Researcher: Which surface of the target does the binder cover? The target is an alpha/beta hydrolase from Chryseobacterium, possibly a single domain of it, and the binder is a 94-residue minibinder.

Target: MKKQIDSLMKKGIKAGNITVVGTSQGGYIAQYVSYYEKNPQLKFVFIGATFKDDSPEKDKNFRLYGRILSITEKSDDGHVPLSQEQRFIRSDIKEFKEIELNTGLNHGFLFKALNDWIIPAKDWASRN

Starting binder: DDDDVDKLLPLLLQILLQMSPEPPPFPSLAPFLKLFFDDDDDDDKKERAFIFFFGGGIVIIVDKKDRERTFKIKYKDKTAEIKLDPNGDIEIEQ

Predicted starting complex, target first:
Amino acid sequence: MKKQIDSLMKKGIKAGNITVVGTSQGGYIAQYVSYYEKNPQLKFVFIGATFKDDSPEKDKNFRLYGRILSITEKSDDGHVPLSQEQRFIRSDIKEFKEIELNTGLNHGFLFKALNDWIIPAKDWASRN
Amino acid sequence: DDDDVDKLLPLLLQILLQMSPEPPPFPSLAPFLKLFFDDDDDDDKKERAFIFFFGGGIVIIVDKKDRERTFKIKYKDKTAEIKLDPNGDIEIEQ
């Protein structure tokens, strides 16, 4: 994954114009990309990907970097707002937005193409 | 613009179905991709890239300033690449 992002920047794409989006398991991959790239200009969207006692939270050395949008669903069993997690608190992220949805769809909110998560993700990708 | 999106979305769906006989675990990248493409109206415009991680797969989108768009899809050890030229020509490589 790091090689893909590094290759894009070598081709002249500025880090602030790169957006990494991940849903569920893909959202954990995106969090590890944030950690390994360590680039504060990269943009990230984590969707339905912050749960109690998950792997990033168990790693006390884990740090998030970049400009982060976190989207969770209130009815998603075991979800935890990223802003309450030590992985986030110790990272001191400067550009951060958190959206907690209330669709009642549990983790299944990701199986529907809902504007409730798609539009915020698109807007984050368009930020300067 | 809109014509490019209308051509590309069915093609992306066909490629994803060819890569796996099972439906993807997130049933609809197509509406998500459509929202991204419908925003190319105002192009001041910066070369951009998007990387989407979904269950078992990756889609990498590169939007060049001459409006060439490249879509690289990797899923279940298969790779497909679609290039959309400014003239509307589509190239597919698997």

Modeller: It covers a largely nonpolar stretch around the target strand running from I18 to T23. The binder's first strand pairs with it through backbone hydrogen bonds, while the binder's second helix lies against target F111, A113, I118, K122 and A125. All structures and binding changes here are computed, and no measurement confirms them.

Researcher: What does F52Y do in the binder's first strand?

Modeller: It is predicted to leave binding about the same. The ring keeps target V21 and adds a hydrogen bond to target T23, while binder F36 loses target A125. The starting design remains the running best.

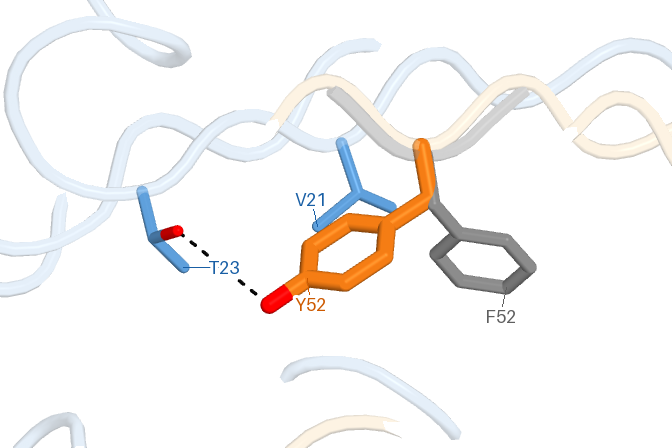
F52Y beside target V21 and T23, with the old side chain gray, the new one orange and target residues blue. In every panel, a dashed line is a polar contact in that particular model; the text goes by what most predictions agree on, which may be fewer bonds.

Researcher: And F53V, next door?

Modeller: Predicted binding hardly moves. Phenylalanine touches target M1, V20, G26, I29, A30 and V33. Valine gives up V20, A30 and V33 but keeps the backbone hydrogen bonds to target V21 and T23.

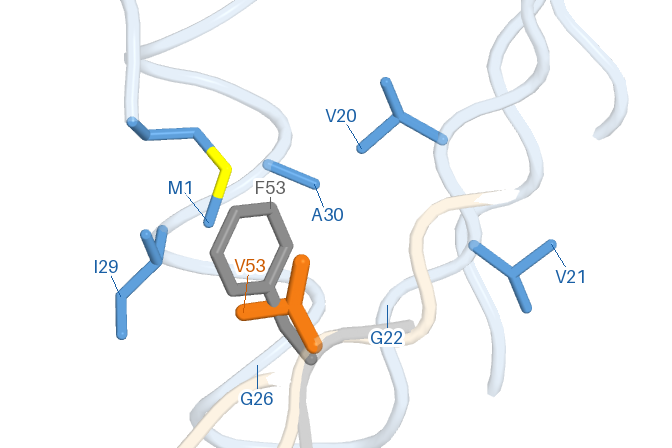
F53V among target M1, V20, G26, I29 and A30.

Researcher: What about F53L?

Modeller: This variant is also predicted to bind about as well as the start. Leucine retains the ring's contacts except target V33, and the strands stay paired, so the pocket seems not to need an aromatic residue.

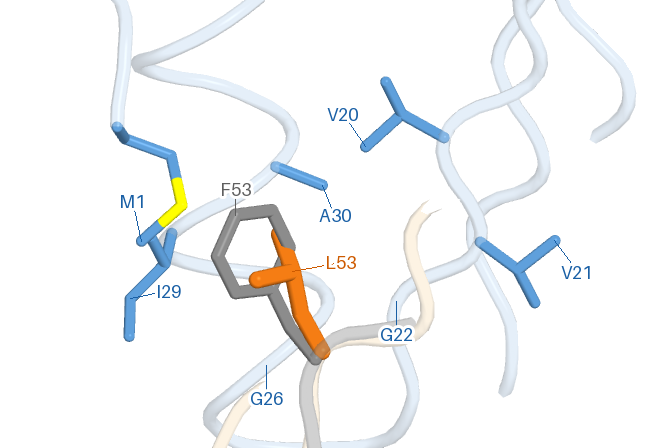
F53L among target M1, V20, G26, I29 and A30.

Researcher: How does D39E fare in the second helix?

Modeller: No real difference in binding is predicted. Aspartate forms a salt bridge with target K122 and a hydrogen bond to target S126, whereas glutamate holds no lasting contact. Those polar links may add little, since water competes for them.

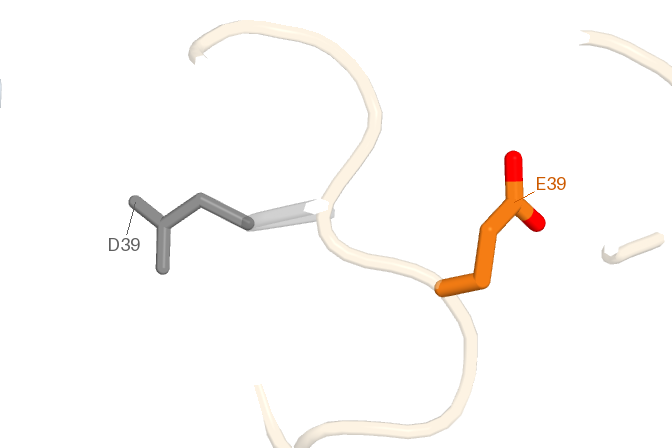
D39E, with the old binder laid onto the new pose and no target residue close enough to draw.

Researcher: What happens with F26Y+F36Y+F52Q?

Modeller: The combination is predicted to weaken binding greatly, and it is dropped. Beforehand, binder F26 has no stable contact, F36 meets target K122 and A125, and F52 covers target V21. Afterwards the binder cannot be placed reliably. Polar glutamine may suit that valine poorly, but no single change can be blamed.

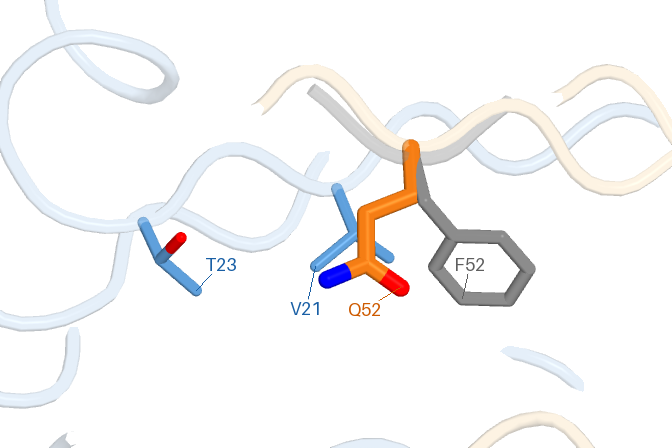
F52Q with target V21 and T23.

Researcher: What does L35T do in the second helix?

Modeller: Binding is expected to stay level. Leucine touches target I118 and makes a backbone hydrogen bond to target K122, while threonine simply rests against K122. The larger side chain appears dispensable here.

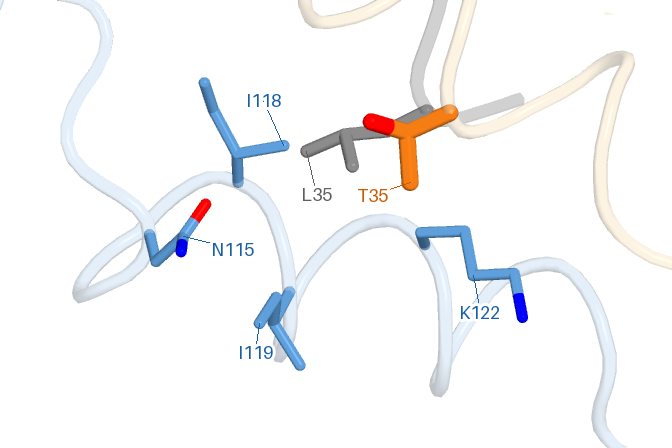
L35T near target N115, I118, I119 and K122.

Researcher: And P27H+P31F+F36Y, all in that helix?

Modeller: Together they are predicted to strengthen binding, and this becomes the running best. Position 27 trades target F111 for a glancing contact with target A113. Position 31 keeps A113 and gains target I118, while Y36 only grazes target K122 and S126. Better nonpolar coverage from F31 is plausible, as is a helix steadied by losing prolines, but the credit cannot be divided.

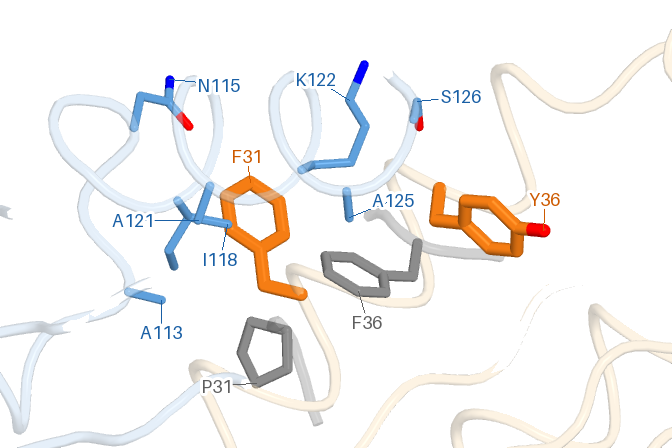
P31F and F36Y with target A113, I118, K122, A125 and S126.

Researcher: On that new design, what does F32H do?

Modeller: It is predicted to weaken binding sharply. Phenylalanine lies against target A121 and K122. Histidine touches target V21 instead, and binder D39 loses its salt bridge to K122. A smaller, polar ring probably suits this greasy site badly, so F32 stays.

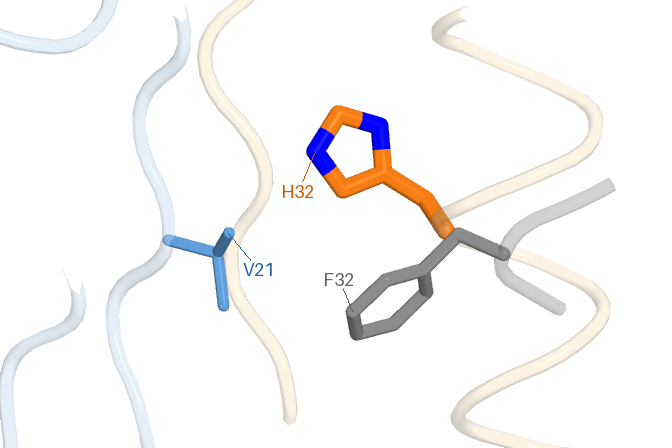
F32H beside target V21, with the old binder laid onto the new pose.

Researcher: What about F32L+Y36F+E47K?

Modeller: This set is predicted to weaken binding severely and is discarded. Binder L32 loses target A121 and K122, and position 36 loses its light hold on target K122 and S126. In the binder's loop, K47 only skims the target around I13 and N17, much as glutamate does. The helix's lost grip is the likely cause, though no change is isolated.

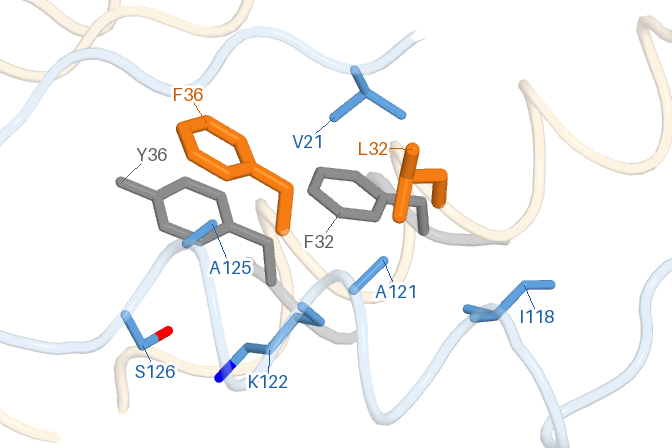
F32L and Y36F near target V21, I118, A121, K122 and A125.

Researcher: Back in the first strand, how does F50M do?

Modeller: The prediction is essentially unchanged binding. Phenylalanine contacts target A125 and methionine contacts target V21, apparently an even exchange of nonpolar partners. The running best stands.

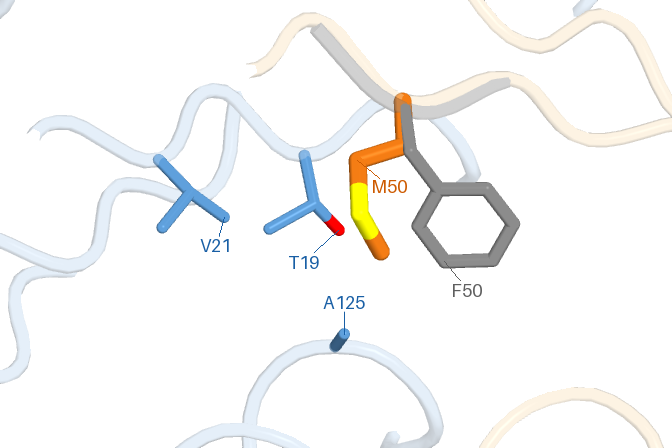
F50M with target T19, V21 and A125.

Researcher: What does D63E do in the second strand?

Modeller: It is predicted to strengthen binding and joins the running best. Aspartate has no persistent contact, but glutamate lies against target L8 and forms a salt bridge with target K11. Its extra methylene presumably provides the reach. Binder P25 and Y36 also pick up target F111 and A125, respectively, so the gain may not be wholly local.

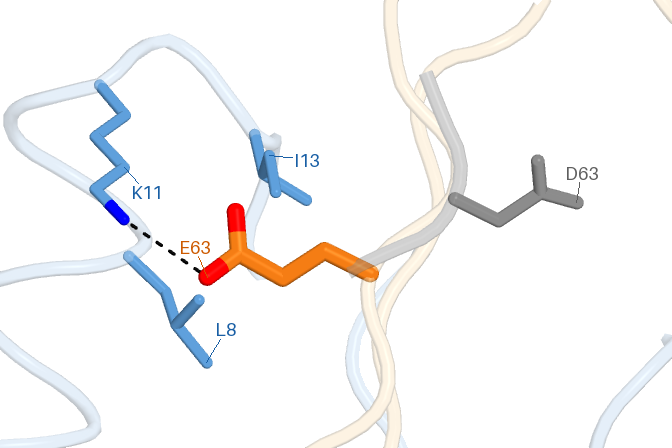
D63E with target L8, K11 and I13.

Researcher: And F31L, in the second helix?

Modeller: This change is predicted to strengthen binding further, so it is carried forward. Leucine keeps target A113 and I118 and sheds the ring's contact with target N115. It may fit the nonpolar patch more neatly and favor the helix, although the contacts alone do not explain the gain.

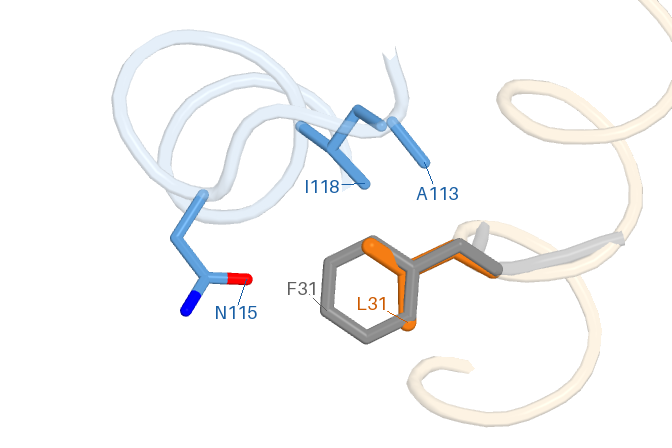
F31L with target A113, N115 and I118.

Researcher: What happens with F53I?

Modeller: Predicted binding holds steady, and F53 stays. Isoleucine misses target V33 but preserves the other pocket contacts and the backbone pairing. Like valine and leucine, it suggests that this site accepts nonpolar side chains of various sizes.

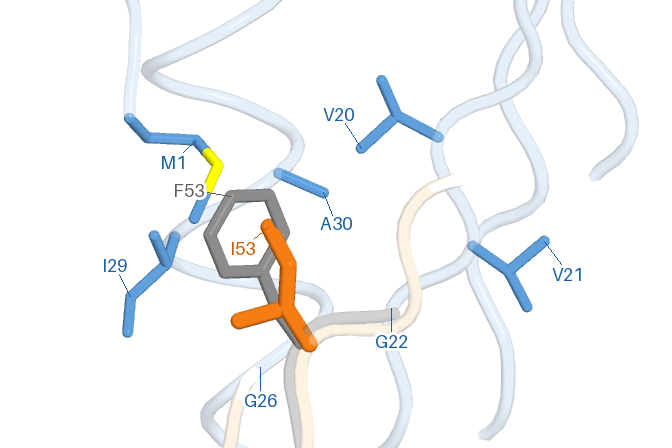
F53I among target M1, V20, G26, I29 and A30.

Researcher: How about Y36R?

Modeller: It is predicted to weaken binding by a wide margin and is not kept. Tyrosine rests on target K122 and A125, but arginine finds no stable partner, and binder S28 and L31 lose contacts too. Replacing a ring with a positive charge near that lysine may unseat the helix.

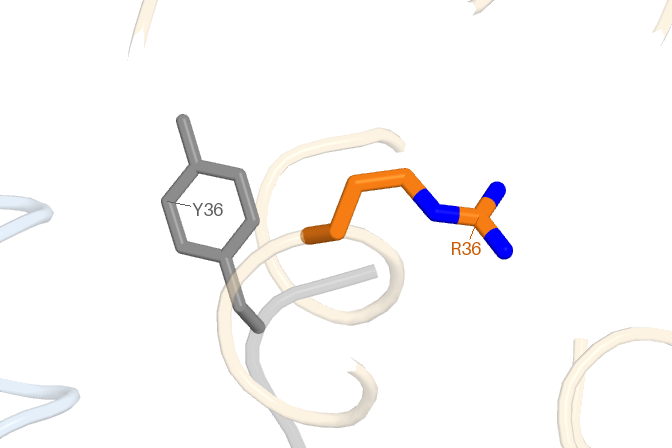
Y36R, with the old binder laid onto the new pose and no target residue close enough to draw.

Researcher: What does F50I do?

Modeller: Isoleucine is predicted to strengthen binding, giving a new running best. By now the phenylalanine touches target T19, and isoleucine meets target A125 instead. That contact is an incomplete explanation, since phenylalanine makes it in the starting design. Beta-branched residues favor strands, which may be isoleucine's advantage over both phenylalanine and methionine.

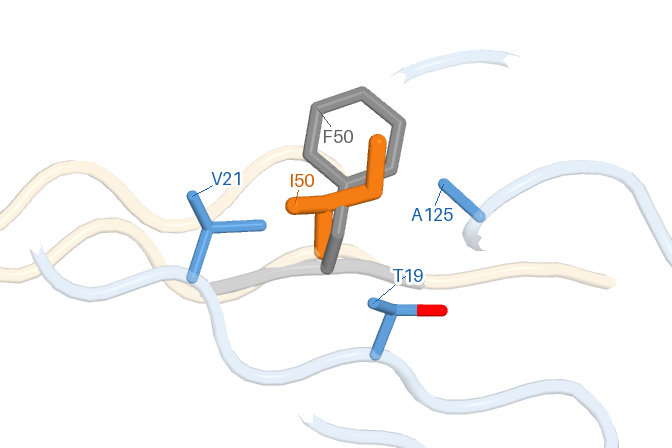
F50I with target T19, V21 and A125.

Researcher: And E47K by itself?

Modeller: It has little predicted effect on binding. Glutamate brushes target K11, G12, I13 and N17, whereas lysine settles against I13, and binder K65 loses a hydrogen bond to the K11 backbone. Either charge seems acceptable, which points toward the helix changes as the trouble in F32L+Y36F+E47K.

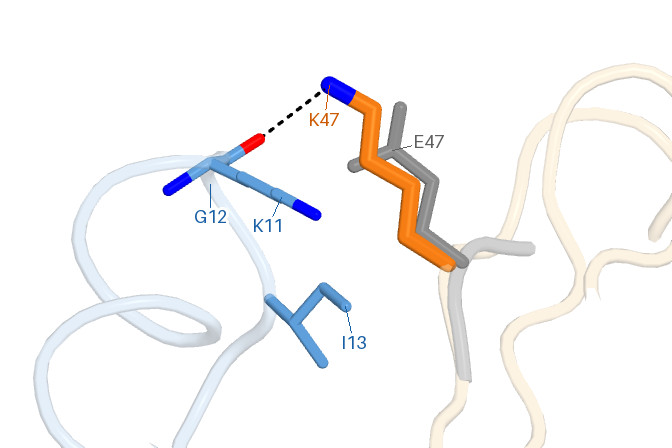
E47K with target K11, G12 and I13.

Researcher: What about P24K+F32L+A49G?

Modeller: These are predicted to weaken binding, so the running best stands. Position 24 only grazes target F111 either way. Binder L32 keeps target I118 and K122 but loses target A121, and G49 keeps its backbone hydrogen bonds but loses target L8. Thinner nonpolar packing and a floppier strand could both contribute, and their shares are unknown.

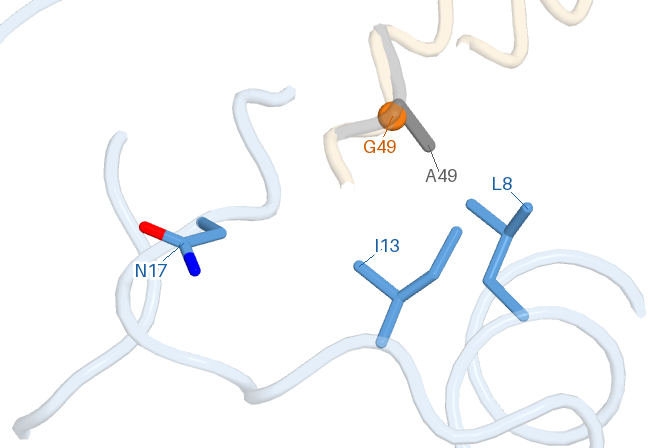
A49G with target L8, I13 and N17.

Researcher: How does K46Q fare in the loop before the first strand?

Modeller: Binding is predicted to remain much as it is. Lysine makes only fleeting contact with target N128, and glutamine does likewise with target N17 and N128. The position seems too peripheral to matter much.

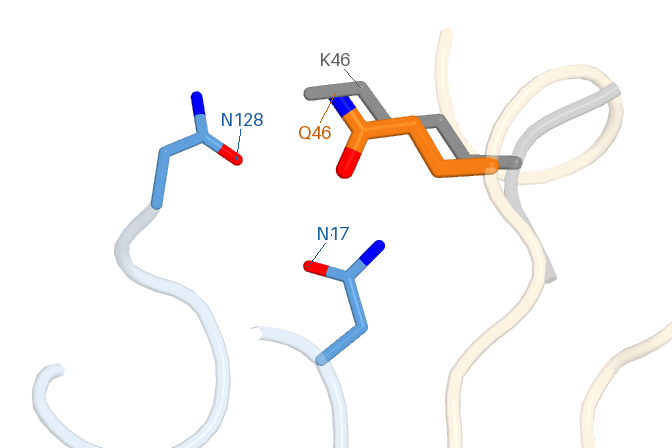
K46Q with target N17 and N128.

Researcher: And R48K, in the first strand?

Modeller: No appreciable shift in binding is expected, so R48 stays. Arginine touches target N17 and S126 and hydrogen-bonds to the S126 backbone. Lysine keeps only N17, suggesting that this hydrogen bond contributes little.

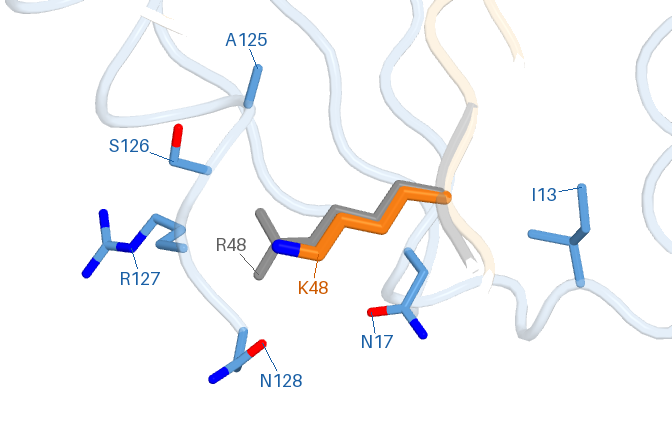
R48K near target N17, S126, R127 and N128.

Researcher: Which design comes out best overall?

Modeller: The one carrying P27H+P31L+F36Y+F50I+D63E. It is predicted to strengthen binding greatly relative to the start, and its interface is modelled with confidence.

Final binder: DDDDVDKLLPLLLQILLQMSPEPPPFHSLALFLKLYFDDDDDDDKKERAIIFFFGGGIVIIVEKKDRERTFKIKYKDKTAEIKLDPNGDIEIEQ

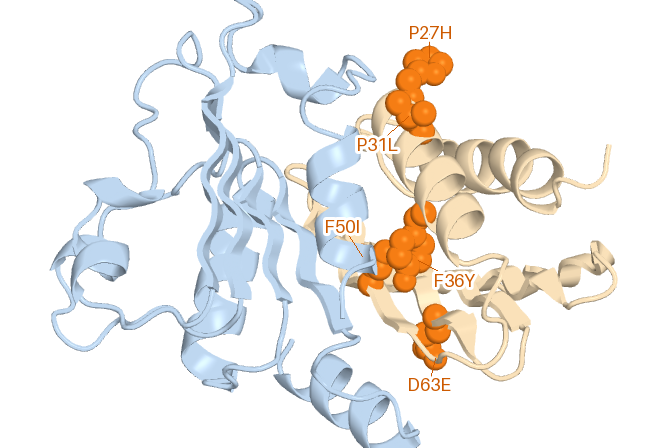
The whole final complex, with the target pale blue, the binder pale orange and side chains that differ from the start as orange spheres.

Researcher: So what does this target want from a binder?

Modeller: The predictions favor a paired strand with a nonpolar helix face beside it. Binder positions 49, 51 and 53 make backbone hydrogen bonds to target N17, T19, V21 and T23. Along that strand, isoleucine is preferred at 50, phenylalanine and tyrosine both serve at 52, and 53 takes a range of nonpolar side chains.

In the binder's helix, the predictions favor leucine at 31 against target A113 and I118, phenylalanine at 32 against target I118, A121 and K122, and an aromatic ring at 36 by target K122 and A125. On the second strand, they favor glutamate at 63, long enough to reach target K11. Binder positions 35, 39 and 46 to 48 tolerate the changes tried.

They argue most clearly against histidine at 32 and arginine at 36. Leucine at 32, glycine at 49 and glutamine at 52 also deserve caution, though each appears only in combinations predicted to weaken binding.